User: How can a nanobody cover a site where greasy strand and helix side chains lie among serines, exposed backbone and charges? The target is a bacterial DUF370 domain-containing protein.

Target sequence: MPAPAVLNVGFYNFVMTDKIVALCSSESAPMRRLVQNLRKEGAVIDATQGRRTKSIIFTSGSQIVLSAISQETLAKRLAAQDGGIGPSTVELEAAEDEMEADEE

Starting nanobody, numbered sequentially like the target: EVQLLESGGGLVQPGGSLRLSCAASGRTSVVLAMAWFRQAPGKERELVSEIILGRNIFYADSVKGRFTISRDNSKNTLYLQMNSLKPEDTAVYYCNALIYIDGDHYEYWGQGTLVTVSS

Model: It has to bury the nonpolar patches while leaving polar groups with partners or water. Every structure and outcome here is a computed prediction, with no lab measurement behind it.

User: Does V30Y together with N56Y make it a weaker binder?

Model: No, it is predicted to be stronger, and becomes the working design. In CDR1, Tyr30 keeps valine's contact with target Val21 and adds Ala22. In CDR2, Asn56 packs only against target Leu38, whereas Tyr56 also reaches Glu41, Ala43 and Ser62, hydrogen-bonding to the Ser62 backbone. Both rings cover more surface, but this variant cannot divide the credit.

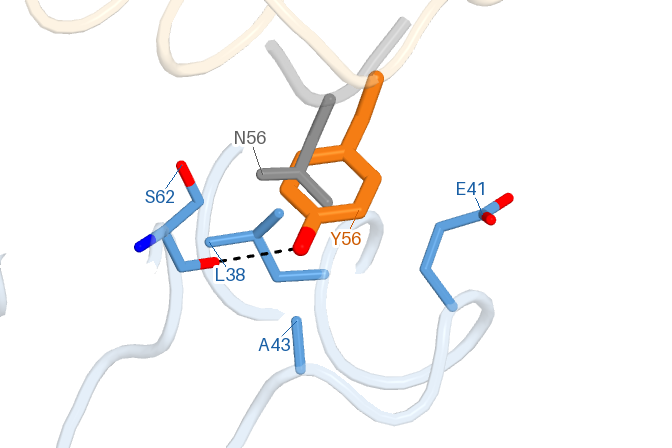
N56Y by target Leu38, Glu41, Ala43 and Ser62, with the old side chain gray, the new orange and the target blue. The close-ups each come from a single predicted structure, whose polar contacts are dashed; the discussion ignores those that don't recur across predictions.

User: With Y100H, does the binder become less sticky?

Model: Yes, less sticky in the prediction. This CDR3 histidine still lies against target Ala22 and Cys24, and hydrogen-bonds to the Leu23 backbone. Its smaller, more polar ring may cover that strand less well, so tyrosine stays.

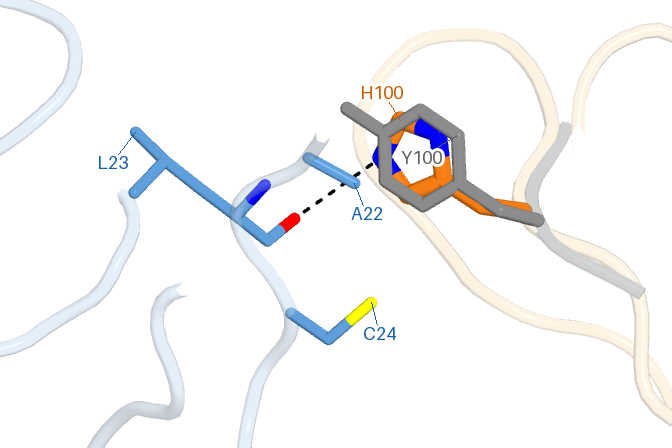
Y100H by target Ala22, Leu23 and Cys24.

User: Is the reversion Y56N predicted to strengthen or weaken binding?

Model: To weaken it. Asparagine touches target Leu38 and hydrogen-bonds to Glu41, but gives up Ala43 and Ser62. Tyr56 therefore contributes in its own right, probably by spanning helix and strand, and is retained.

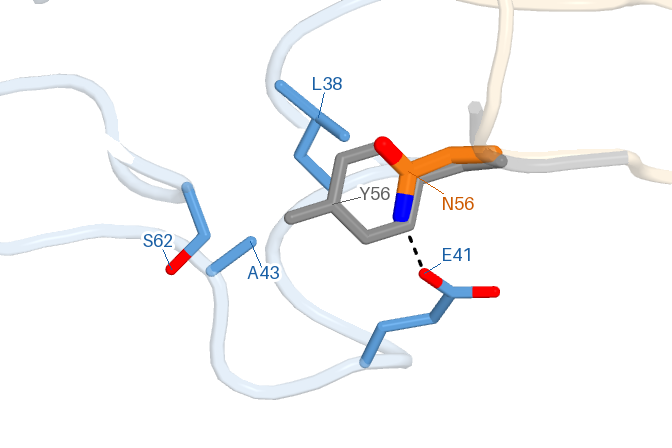
Y56N by target Leu38, Glu41, Ala43 and Ser62.

User: What happens to binding with R55V plus E107R?

Model: It likely drops sharply, and the pair is discarded. Binder Arg55 only grazes target Gly61 and Ser62, while Glu107 rests on Pro30. The variant has no reliable placement to inspect. A new positive charge near target Arg33 could be repulsive, but neither substitution can be singled out.

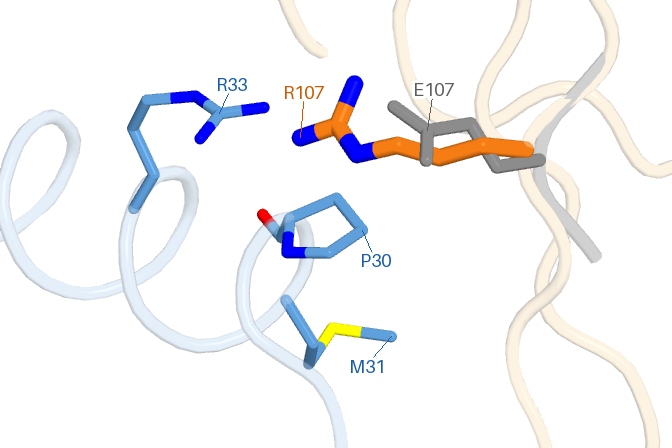
E107R, overlaid on the earlier pose, by target Pro30, Met31 and Arg33.

User: Does L53M bind more tightly than the working design?

Model: No, predicted binding is essentially unchanged. Both CDR2 side chains meet target Phe58 and Ser62, suggesting that either flexible hydrophobe fits. Leucine stays.

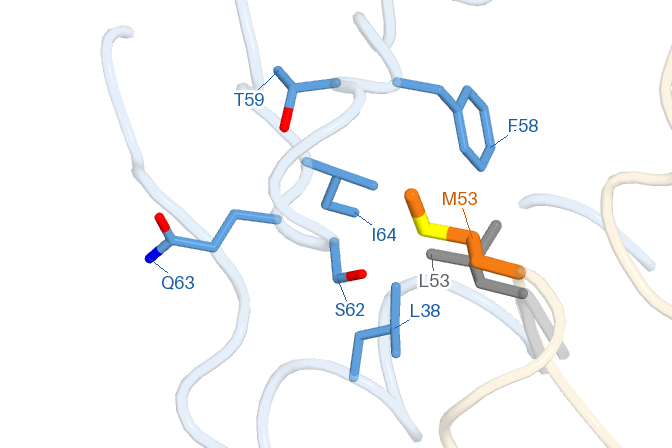
L53M by target Leu38, Phe58, Ser62 and Ile64.

User: Does I52V lose or gain affinity?

Model: Neither, as modelled. Valine keeps isoleucine's contacts with target Leu34 and Leu38 but misses Asn37, while binder Leu53 picks up Leu38. Covering the helix's leucines seems sufficient. Ile52 remains.

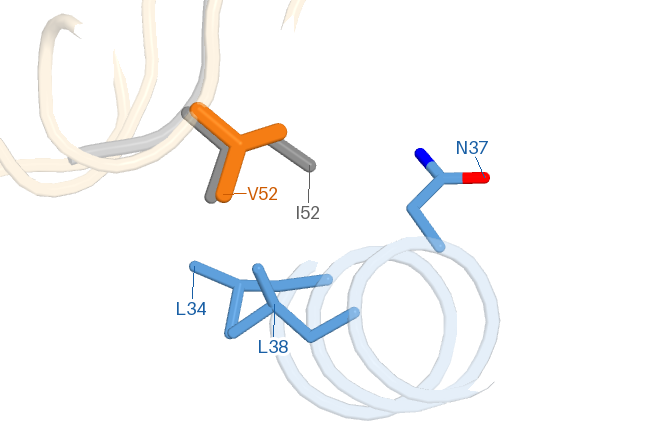
I52V by target Leu34, Asn37 and Leu38.

User: Does A33L weaken the binder?

Model: No, it is predicted to strengthen it. Alanine in CDR1 hardly reaches target Leu34, whereas leucine packs against it, plausibly filling a hydrophobic gap. Leu33 joins the working design.

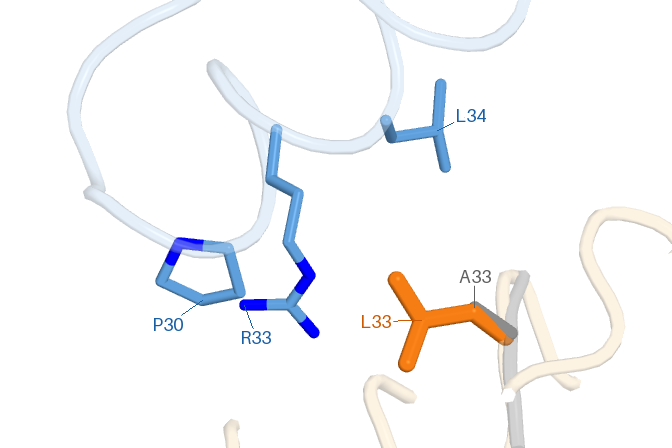
A33L by target Pro30, Arg33 and Leu34.

User: Is Y30N less sticky toward the target?

Model: Yes, it is expected to be. Binder Tyr30 now covers target Val21, Ala22 and Phe58, while asparagine merely brushes Val21. A short amide seems poorly suited to this nonpolar patch, so tyrosine is kept.

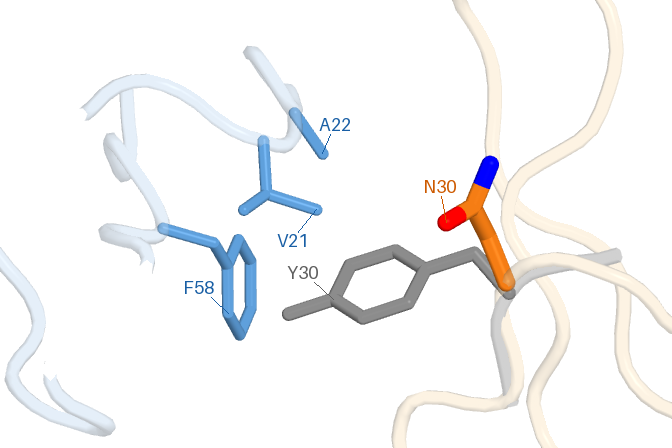
Y30N by target Val21, Ala22 and Phe58.

User: Should G103L strengthen or weaken binding?

Model: It is predicted to strengthen it, and is carried forward. The CDR3 glycine offers only a backbone hydrogen bond to target Gln71. Leucine nestles against Leu23, Gln71, Glu72 and Ala75, and pairs backbone to backbone with Ser25. Nearby, binder Tyr100 and Asp104 gain hydrogen bonds to the Leu23 backbone and Ser25, respectively, so the side chain may anchor the whole loop.

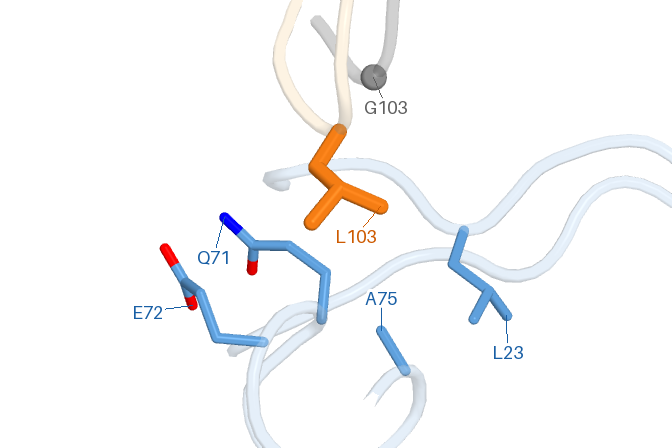
G103L by target Leu23, Gln71, Glu72 and Ala75.

User: What happens with Y30W and L103H together?

Model: Binding likely falls a long way, so neither is kept. Tryptophan touches the same target residues as Tyr30. His103 loses leucine's packing and Ser25 pairing, making just a backbone bond to target Gln71, and binder His105 lets go of Cys24 and Ser25. That points toward position 103, without clearing the tryptophan.

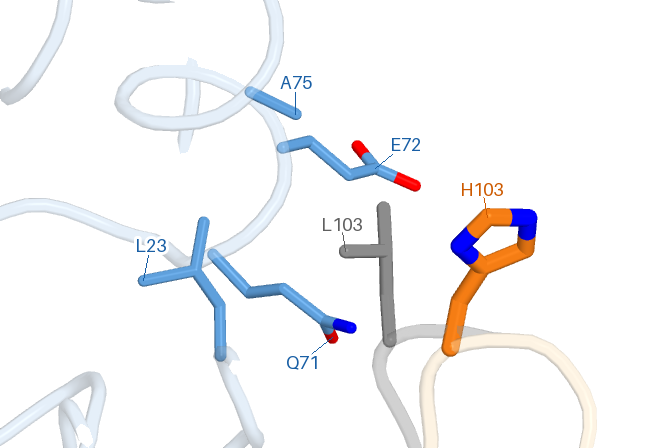
L103H by target Leu23, Gln71, Glu72 and Ala75.

User: Does Y56H bind more tightly than the working design?

Model: No, modelled binding is weaker. Histidine keeps target Leu38, Glu41 and the Ser62 backbone bond, but no longer packs against Ser62. As with asparagine, a smaller side chain seems to span this stretch poorly. Tyr56 stays.

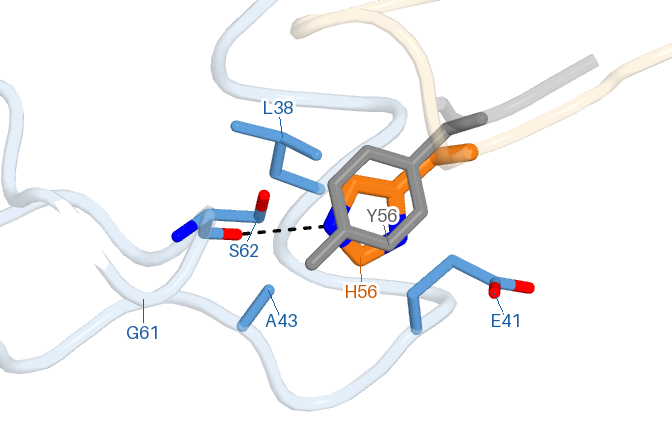
Y56H by target Leu38, Glu41 and Ser62.

User: Does L32F lose or gain affinity?

Model: It loses predicted affinity and is set aside. Leucine in CDR1 touches only target Phe58, and phenylalanine adds Ala22, Cys24 and Met31. However, binder Tyr30 loses target Phe58, and Leu103 loses Leu23 and its Ser25 pairing. The extra bulk may shift the binder out of place.

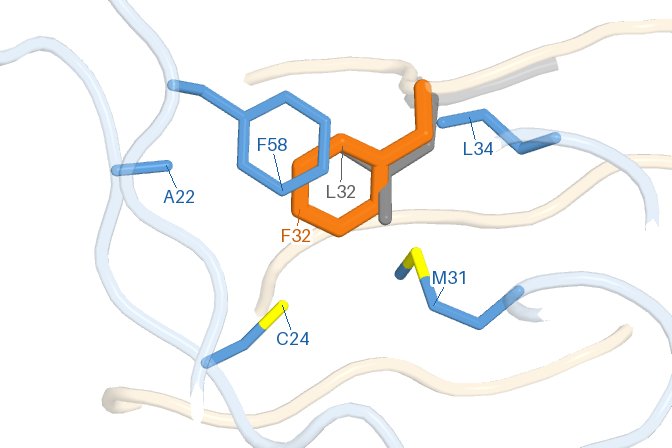
L32F by target Ala22, Cys24, Met31 and Phe58.

User: Would Y30W with L32K make a weaker binder?

Model: Yes, far weaker by prediction, and both are dropped. The original residues share the hydrophobic patch around target Phe58. Burying a lysine there could be costly, but no dependable pose emerges, and tryptophan may share the blame.

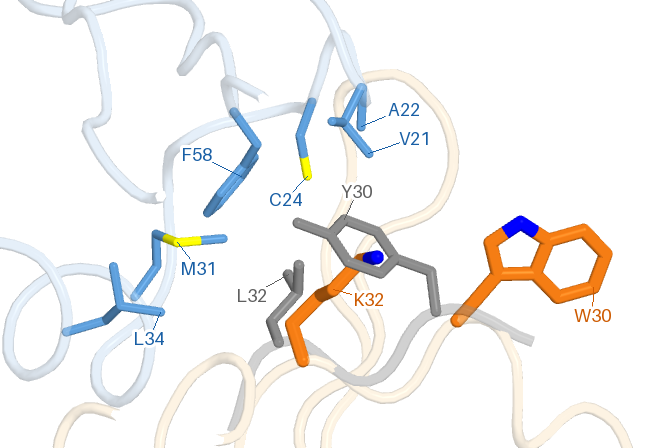
Y30W and L32K, overlaid on the earlier pose, by target Val21, Ala22 and Phe58.

User: Does H105E make it less sticky?

Model: Yes, computed binding declines. In CDR3, His105 lies against target Cys24, Ser25, Ser26, Ser28 and Met31, hydrogen-bonding to Ser25 and Ser28. Glutamate retains only Cys24, Met31 and a bond to Ser25. A polar ring apparently suits this loop better, so histidine remains.

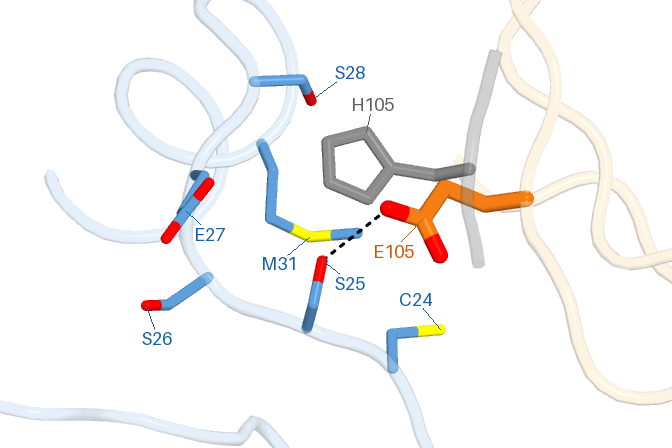
H105E by target Cys24, Ser25, Ser26, Ser28 and Met31.

User: Is D104Y predicted to strengthen or weaken binding?

Model: Neither; it stays about the same. Tyrosine trades aspartate's hydrogen bond with target Ser25 for packing there and a bond to Glu72. The exchange appears even, and Asp104 is kept.

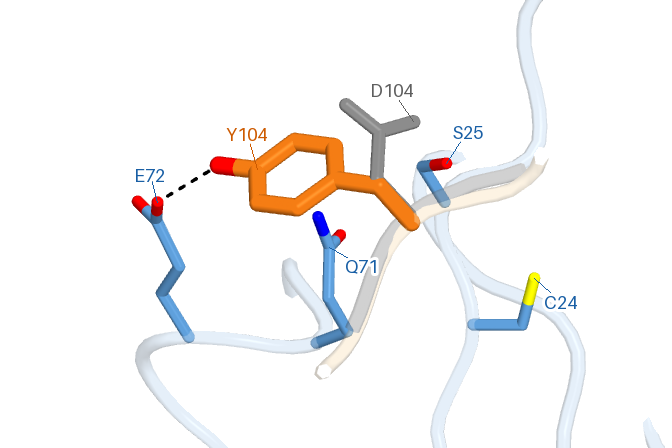
D104Y by target Ser25 and Glu72.

User: What happens to binding with D104Q?

Model: It likely goes down, so aspartate stays. Glutamine loses the bond to target Ser25 and finds no lasting partner, while binder Leu103 slips from Leu23 and Ser25. Since tyrosine is tolerated, keeping some contact here probably matters more than charge.

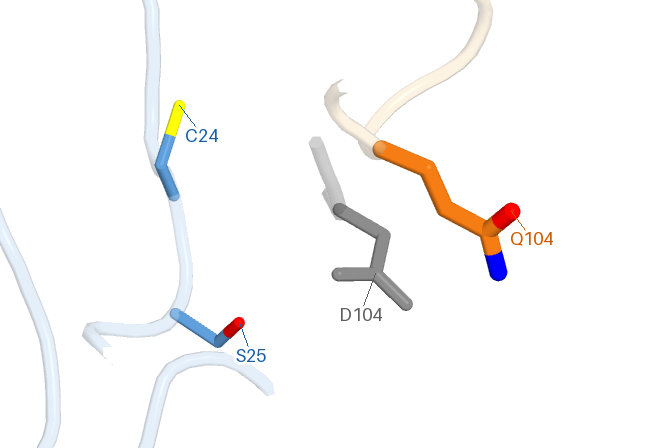
D104Q by target Cys24 and Ser25.

User: Which design comes out best overall?

Model: The one carrying V30Y, A33L, N56Y and G103L. It is predicted to bind far better than the starting nanobody, with a confidently modelled interface.

Its sequence: EVQLLESGGGLVQPGGSLRLSCAASGRTSYVLLMAWFRQAPGKERELVSEIILGRYIFYADSVKGRFTISRDNSKNTLYLQMNSLKPEDTAVYYCNALIYIDLDHYEYWGQGTLVTVSS

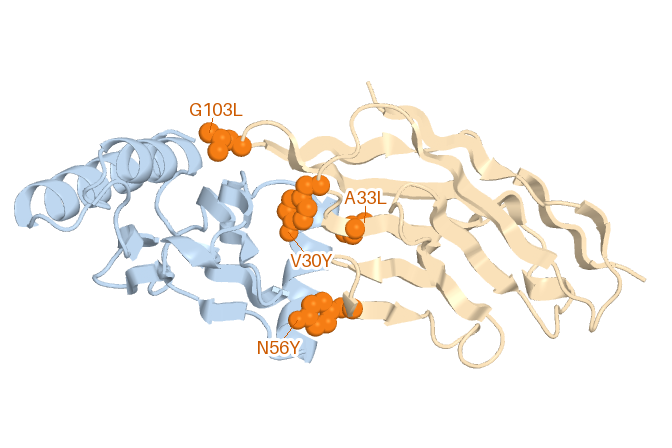
The whole final complex, with the target pale blue, the binder pale orange and side chains changed from the start as orange spheres.

User: So what does this target want from a binder?

Model: The predictions favor well-fitted hydrophobic packing edged with hydrogen bonds. Binder Tyr30, Leu32 and Tyr100 cover the strand surface around target Val21, Ala22, Cys24 and Phe58. Aliphatic residues at binder positions 33 and 52 meet target Leu34, with some latitude at 52 and neighboring 53, while Tyr56 bridges target Leu38, Glu41 and Ser62. In CDR3, leucine at 103 fits between target Leu23 and Ala75, histidine at 105 engages the serine loop, and position 104 does best with a side chain that reaches Ser25.

They disfavor smaller polar replacements for the tyrosines, extra bulk at 32, glutamine at 104 and glutamate at 105. Histidine at 103, lysine at 32, tryptophan at 30, valine at 55 and arginine at 107 also warrant caution, though each appears only in a paired substitution.